The target is a DUF1737 domain-containing protein from Geobacter.

Target sequence: MYRTILCSTGNPDHGQYVAVSPSAVAKVKSIEDAVTACREYISEWDLGGGNWCGDAGKVFLSDKLVARIAYNGKVLQEQ

Starting antibody Fv, with the heavy and light chains each numbered sequentially: VH: QVQLQESGPGLVAPSQSLSITCTVSGFSLTSSVVNWVRQPPGKGLEWLGMILVNGGTTYNSALKSRLSISKDNSKSQVFLKMNSLHTDDTARYYCARLLLLYLDYWGQGTTLTVSS VL: DIVLTQSPASLSASVGETVTITCRASGNLSLRLAWYQQKQGKSPQLLVYYISTLEDGVPSRFSGSGSGTQYSLKINSLQPEDFGSYYCQHMRNRLVTFGGGTKLEIK

Predicted complex (target, then binder):
């Protein structure tokens, strides 16, 4: 079971100094589902690339960081 | 402990207005989204609307002209108002917290009867 | 707007039987499907989210599946506490939709 961090960062360029969406941890069965969960979250809360920073899109397996999901959905593997 | 509790008038005459309060505890309305859902006796669930962190709202399109959702963050209260009541508005009214894309905690609900 | 059509509307079954409830959508839902159980006289409770992920504390005899426009909730070896109503749910663009429900009764 993978865990994907879904959150947002405020973008000061748009007057946002706090998160613009409710954060959660999604439990998913695969990295492909993690990508889908990130895309659905970005779309649902109308996030821009400047909102998708920090812990957003980090993917854990057994508490180990194994990947990050970029704003465009690309999987960035961890060594 | 996350809790939501609805309170309302119980019985209201047709054509009058409804006001129901959802009092929440164990989480903050400054970081959470709350939804209203109703259930007529013996029937299914009908979503009414939600109020976002920033106070923005969305509503069921069929009921939008009669609904208003607001909140008071400092009192941990969310309010549902509905105008021009009909007997068809008789239902149990719930508030529920949104987590991701689904409702993880529900109140016990409060029954509204619309009758002469 | 997405419409969710559940079937059957009602179902009678015995303890120990296996049942399947379906939820058909008017468009592709992606991962955006959840199932709720509502026991008689109680509030709904989340059972399944992201199509197939069980909420914590939900027995493994429940399973969700599906893709595209067709989704199912399966209950293996029914127990007395499983009787009640079941609802599928979708959310998109801050709009929530429930299926019409399936009432599961003791035969």
């Amino acid at each position: 079971m993978y865990r994907t961090i879904l959150c947002s960062t405020g973008n000061p360029d748009h007057g946002q100094y706090v998160a613009v969406s409710p954060s959660a941890v999604a439990k998913v069965k695969s990295i492909e589902d993690a990508v889908t969960a990130c895309r659905e979250y970005i779309s649902e809360w109308d996030l821009g690339g400047g909102n998708w920073c920090g812990d957003a899109g980090k993917v854990f397996l057994s508490d180990k960081l194994v990947a990050r999901i970029a704003y465009n959905g690309k999987v960035l593997q961890e060594q | 402990q996350v809790q939501l509790q609805e309170s309302g008038p119980g019985l209201v005459a047709p054509s009058q207005s409804l006001s129901i309060t959802c009092t929440v505890s164990g989480f903050s309305l400054t970081s959470s989204v709350v939804n209203w859902v109703r259930q007529p006796p013996g029937k299914g669930l009908e979503w009414l609307g939600m109020i976002l962190v920033n106070g923005g709202t969305t509503y069921n399109s069929a009921l939008k002209s009669r609904l208003s959702i607001s909140k008071d963050n400092s009192k941990s209260q969310v309010f549902l108002k509905m105008n021009s009541l009909h007997t068809d508005d008789t239902a149990r009214y719930y508030c529920a917290r949104l987590l991701l894309l689904y409702l993880d905690y529900w109140g016990q609900g409060t029954t509204l009867t619309v009758s002469s | 707007d997405i419409v969710l059509t559940q079937s059957p509307a009602s179902l009678s079954a015995s303890v120990g039987e296996t049942v399947t409830i379906t939820c058909r959508a008017s468009g592709n839902l992606s991962l955006r499907l959840a199932w709720y159980q509502q026991k008689q006289g109680k509030s709904p409770q989340l059972l399944v989210y992201y199509i197939s992920t069980l909420e914590d504390g939900v027995p493994s005899r429940f399973s969700g599946s599906g893709s595209g426009t067709q989704y199912s909730l399966k209950i293996n070896s029914l127990q007395p506490e499983d009787f009640g109503s079941y609802y599928c749910q979708h959310m998109r663009n801050r709009l929530v939709t429930f299926g019409g429900g399936t009432k599961l009764e003791i035969k």

The structures and effects described here come from a structural model, so they are plausible predictions that no measurement has checked.

The first candidate combines light L31N, S52E and N93D, and is far inferior to the starting template by the score. In the template, light L31 rests on target T36 and A37, light S52 hydrogen-bonds to target K29, and the light N93 backbone bonds to target E44. The model cannot place the mutant reliably. Losing a nonpolar contact and adding acids near an acidic helix are both possible causes.

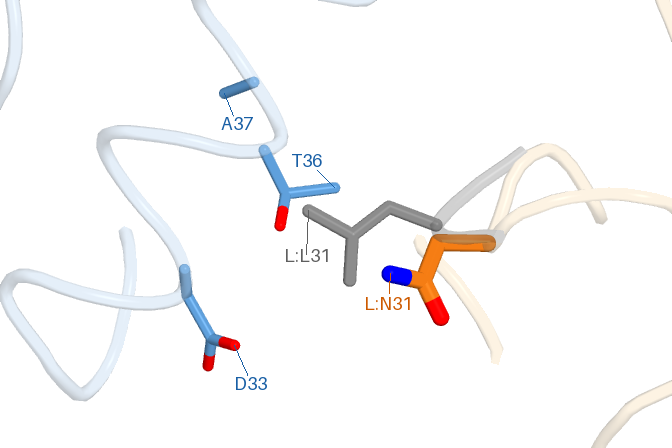
Light L31N beside target D33, T36 and A37, with the old side chain gray, the new one orange and target residues blue. The close-ups each come from a single predicted structure, whose polar contacts are dashed; a bond that most other predictions lack is treated as absent in the text.

Heavy L100A with light R32G and Y50L is predicted to be harmful. Heavy L100 normally covers target L6, A24 and A26, light Y50 lies on target A26 and V28, and light R32 forms salt bridges with target E40 and E44. All three side chains shrink, probably sacrificing both packing and charge pairing, and no dependable pose emerges.

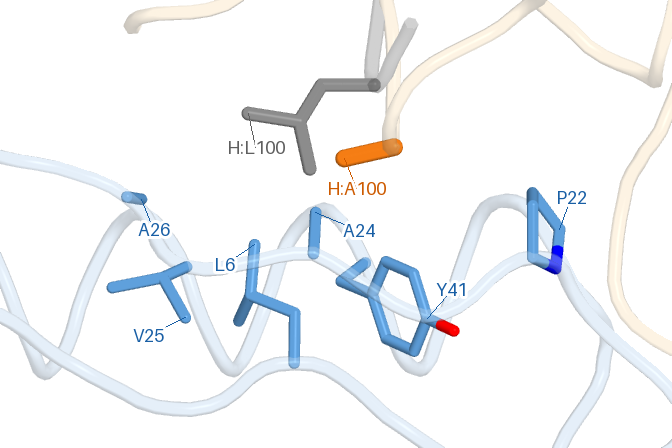
Heavy L100A with target L6, P22, A24, V25, A26 and Y41.

Together, heavy V33I, heavy L101F and light Y49L leave the score about level. Heavy I33 adds target W45 to the existing contact with target P22, and heavy F101 spreads from target E44 onto E40 and Y41. Light position 49 loses a faint touch on target K27. The wider packing brings no net gain, and the template stays.

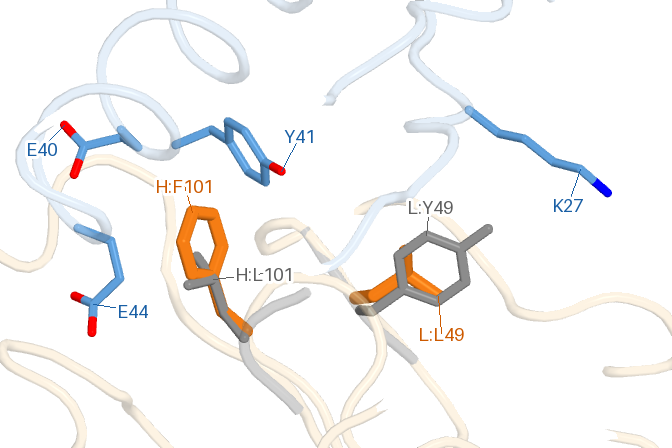
Heavy L101F and light Y49L with target K27, E40, Y41 and E44.

With heavy L99I, light Y49P and light Y50H, the antibody is much less likely to bind, by the model, and its position becomes uncertain. Heavy L99 had packed against target A24, and light Y50 against target A26 and V28. Histidine offers a smaller, more polar ring, while a framework proline may distort the start of CDR-L2.

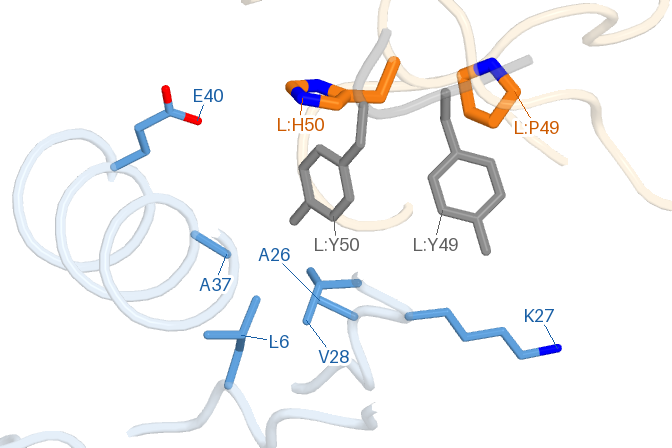
Light Y50H and Y49P with target L6, A26, K27, V28, A37 and E40.

Heavy L98A, heavy L100R and light R32K make a far inferior candidate by the score, with no trustworthy pose. Alanine shortens the side chain that met target W45, and arginine brings charge to the nonpolar patch at target L6, A24 and A26. Lysine keeps the charge of light R32 but may not reproduce its bonds to target E40 and E44.

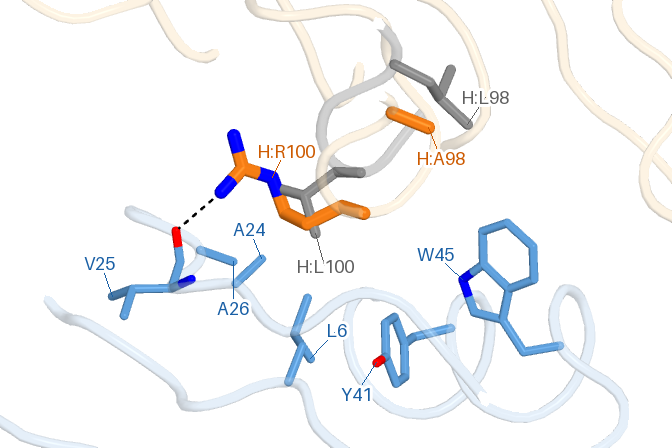
Heavy L100R and L98A with target L6, A24, V25, A26, Y41 and W45.

The model rates light L31N, D56H and R94V as very harmful and finds no convincing placement. Besides replacing the leucine on target T36 and A37, they remove the acid paired with target K27 and the arginine that packs against target W45 and bonds to E44. Any of these losses could matter.

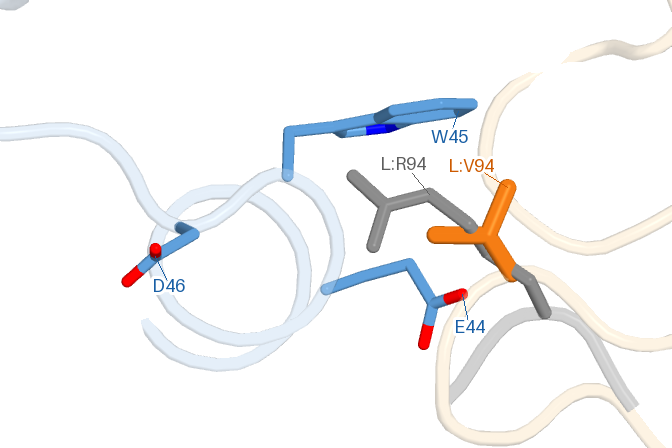
Light R94V with target E44, W45 and D46.

Light S52Y alone is far superior by the score. Serine offered just a hydrogen bond to target K29. Tyrosine packs against target M1, V28, K29 and D33, and hydrogen-bonds to D33 and the K29 backbone, while neighboring light T53 gains contact with target M1. The site appears to suit a large ring with a polar tip. This candidate becomes the template.

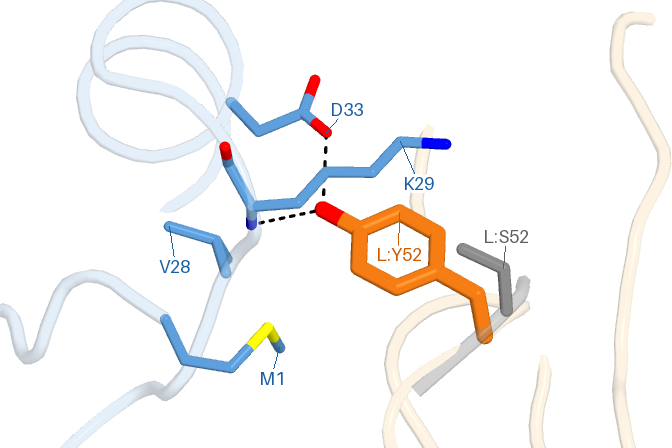
Light S52Y with target M1, V28, K29 and D33.

Adding heavy L101F, light S30G and light Y49Q is predicted to be helpful, and all three are carried forward. The mutated residues themselves do little at the interface: heavy F101 does not keep the leucine's contact with target E44, light G30 gives up a hydrogen bond to target E40, and light Q49 remains marginal. Elsewhere, heavy L100 reaches target Y41 and the light L31 backbone bonds to target E40, though other contacts fade, including the salt bridge from light D56 to target K27. Resettling of the loops may explain the gain, which cannot be assigned to one mutation.

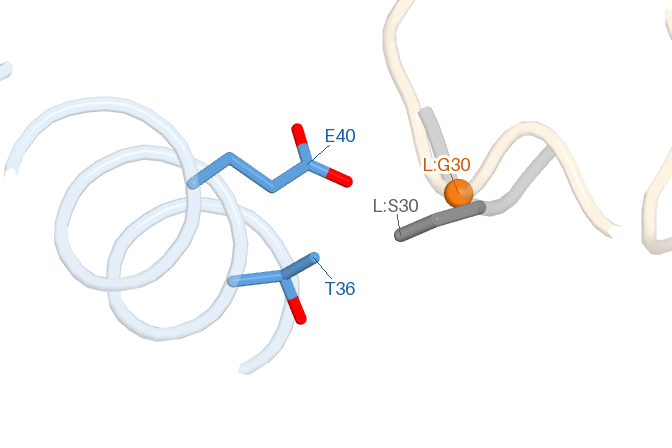
Light S30G with target T36 and E40.

Heavy L103F is predicted to be harmless but no real help. Neither leucine nor phenylalanine at this CDR-H3 position holds a contact with the target, so the template is kept.

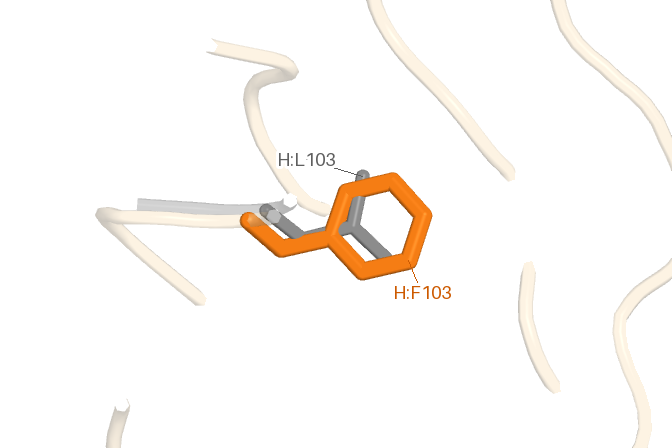
Heavy L103F, with no target residue near enough to draw.

Heavy L98W, Y102W and L103F together are more likely to bind, by the model, and form the new template. Heavy W98 presents a broader surface than leucine to target W45, while the other two residues stay off the target. Heavy F101 now packs against target E40 and E44, although heavy V33, L52 and L99 lose their contacts. Since L103F alone changed little, the tryptophans may be responsible, through aromatic packing or the shape of CDR-H3.

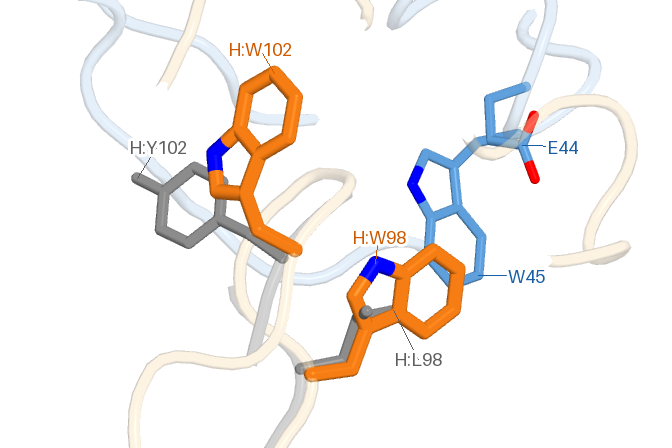
Heavy L98W and Y102W with target E44 and W45.

A candidate with light L31I, R92S and N93D proves far inferior by the score. Light I31 retains the leucine's contacts with target D33, T36, A37 and E40, and light position 92 only grazes target E44 before and after. Light D93 keeps its backbone bond but sets a negative charge beside target E44. That repulsion, compounded by the lost arginine, is a plausible cause, though an effect of isoleucine is not excluded.

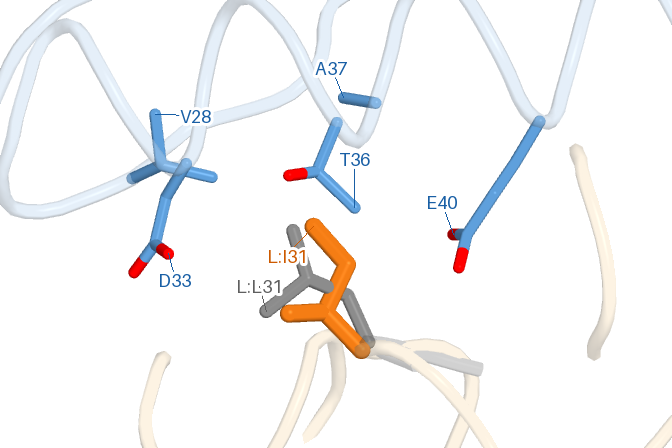
Light L31I with target V28, D33, T36, A37 and E40.

Reverting three positions through heavy W98L, light Q49Y and light Y52S is predicted to be strongly harmful. Light S52 merely brushes target K29, losing the tyrosine's packing and hydrogen bonds, and heavy L98 scarcely reaches target W45. Light Y49 adds only a faint contact with target K27. Given the effect of S52Y alone, its reversal probably explains much of the drop.

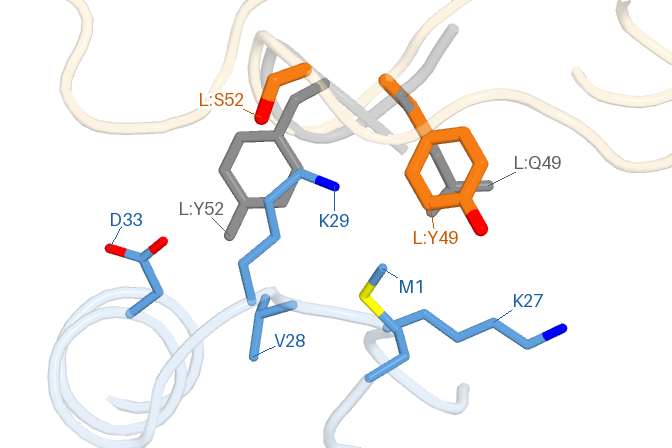
Light Y52S and Q49Y with target M1, K27, V28, K29 and D33.

Heavy F101H makes no clear difference to the score and is not adopted. Histidine keeps the packing on target E40 but not on E44. Light R32 gains a salt bridge to target E44, while heavy L100 leaves target Y41. These shifts may offset one another.

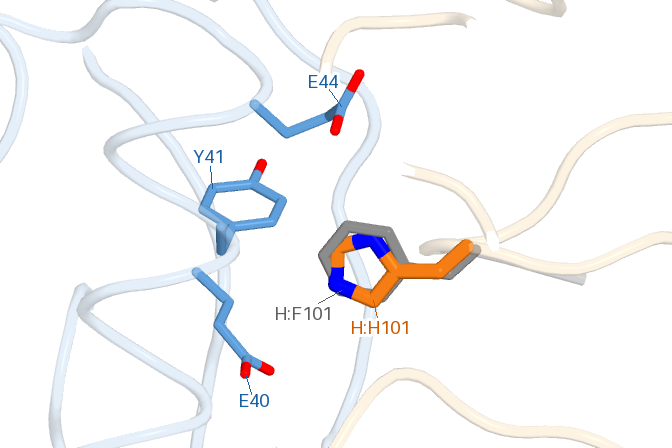
Heavy F101H with target E40, Y41 and E44.

By the model, heavy S31G with light L31F and Y52G is far less likely to bind. Glycine at light 52 erases the contacts with target M1, V28, K29 and D33. Light F31 still meets target D33 and T36 but loses A37 and the backbone bond to E40, suggesting a poor fit. Heavy position 31 stays peripheral, near target P22.

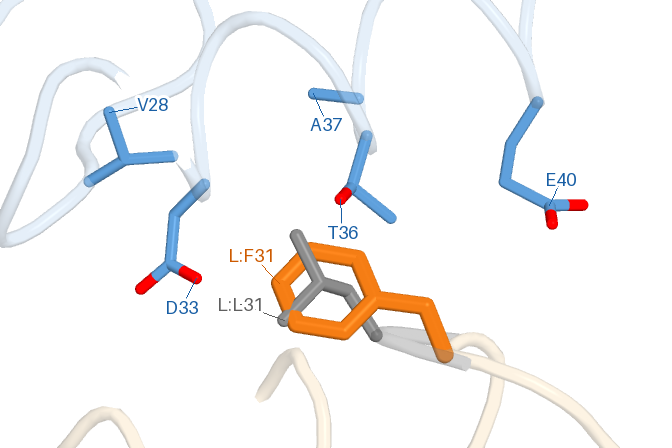
Light L31F with target V28, D33, T36, A37 and E40.

On its own, light Y50N is inferior by the score. Tyrosine packs against target A26, V28 and A37, whereas asparagine only skims A26, K27 and V28. A short polar side chain seems unable to fill this nonpolar space between strand and helix.

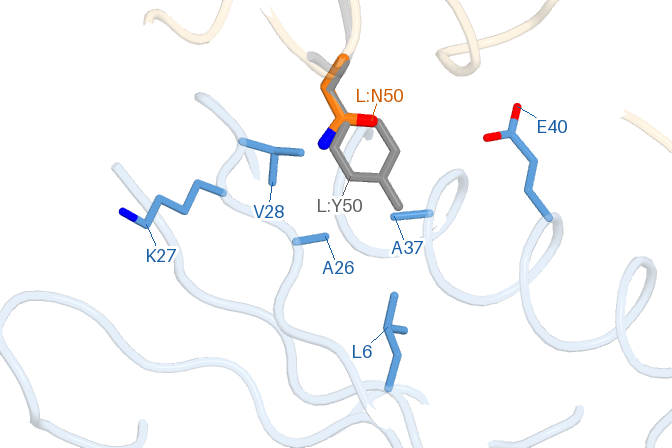
Light Y50N with target L6, A26, K27, V28, A37 and E40.

The single mutation light L31H is predicted to be very harmful. Histidine gains a hydrogen bond to target D33 and stays on T36, but loses the leucine's contact with A37. Light Y52 also leaves target M1 and V28, and light R32 trades its salt bridge with target E40 for one with E44. The new bond apparently cannot repay the disturbed packing.

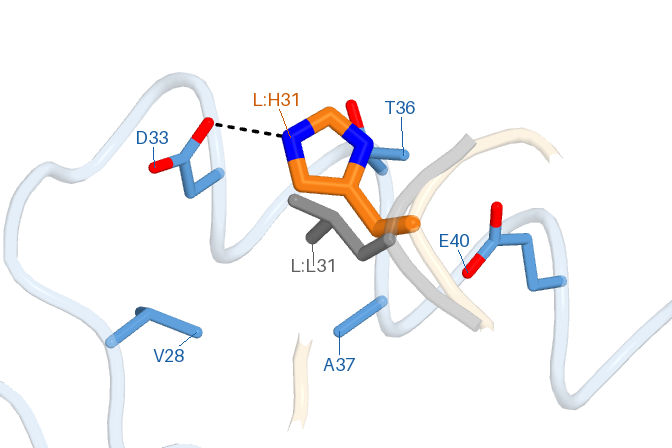
Light L31H with target V28, D33, T36, A37 and E40.

Heavy L100I, light L31M and light Y50R are far inferior to the template by the score. Heavy I100 preserves the contacts with target L6, A24 and Y41, but light M31 slips off target D33 and A37. Light R50 forms salt bridges with target D33 and E40 while abandoning A26 and V28. Light R32 loses its own bridge to target E40, and light Y52 again leaves target M1 and V28. The added charge pairs seem a poor exchange for that packing.

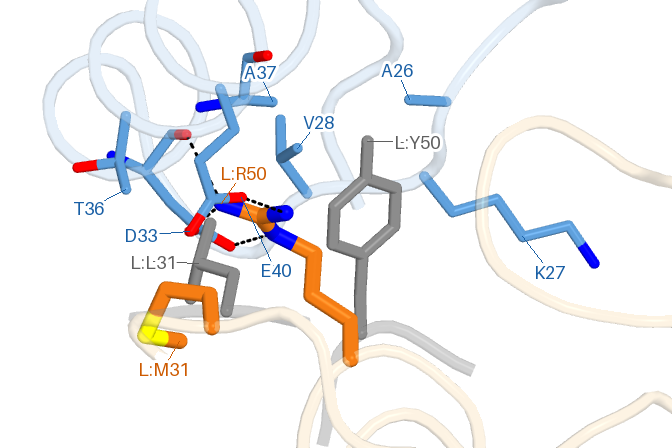
Light Y50R and L31M with target A26, K27, V28, D33, T36, A37 and E40.

The best design overall carries heavy L98W, L101F, Y102W and L103F with light S30G, Y49Q and S52Y. It is far superior to the start by the score, and its interface is modelled with confidence.

Final sequence: VH: QVQLQESGPGLVAPSQSLSITCTVSGFSLTSSVVNWVRQPPGKGLEWLGMILVNGGTTYNSALKSRLSISKDNSKSQVFLKMNSLHTDDTARYYCARWLLFWFDYWGQGTTLTVSS VL: DIVLTQSPASLSASVGETVTITCRASGNLGLRLAWYQQKQGKSPQLLVQYIYTLEDGVPSRFSGSGSGTQYSLKINSLQPEDFGSYYCQHMRNRLVTFGGGTKLEIK

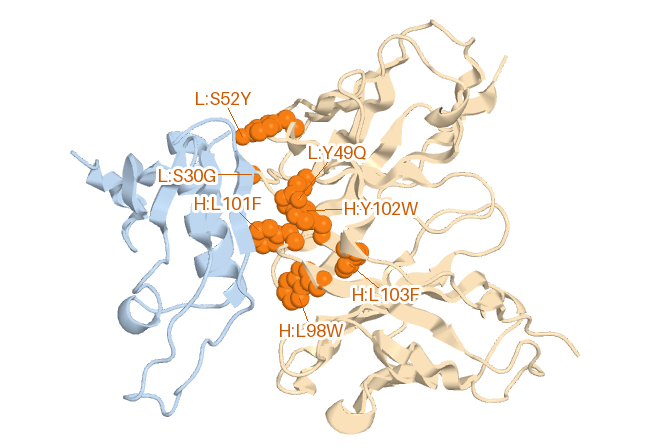
The final complex, with the target pale blue, the binder pale orange and side chains that differ from the start as orange spheres.

The predictions favor close packing across the target's strands and acidic helix. The clearest preferences are tyrosine at light 52, reaching target M1, V28, K29 and D33; tyrosine at light 50, covering target A26, V28 and A37; and leucine at light 31, against target D33, T36 and A37. Every candidate that replaces this leucine fares much worse, though only histidine is tested alone.

With less direct evidence, the model favors an aliphatic side chain at heavy 100 for target L6, A24 and Y41, and tryptophan at heavy 98 for target W45. Heavy 101 accepts phenylalanine or histidine. Arginine at light 32 pairs with target E40, while light N93 and R94 hold target E44 through backbone hydrogen bonds, with R94 also lying on W45. The predictions argue against shrinking the packing residues, placing an acid beside target E44, or giving up nonpolar contact at light 31 and 50 for an extra hydrogen bond or salt bridge.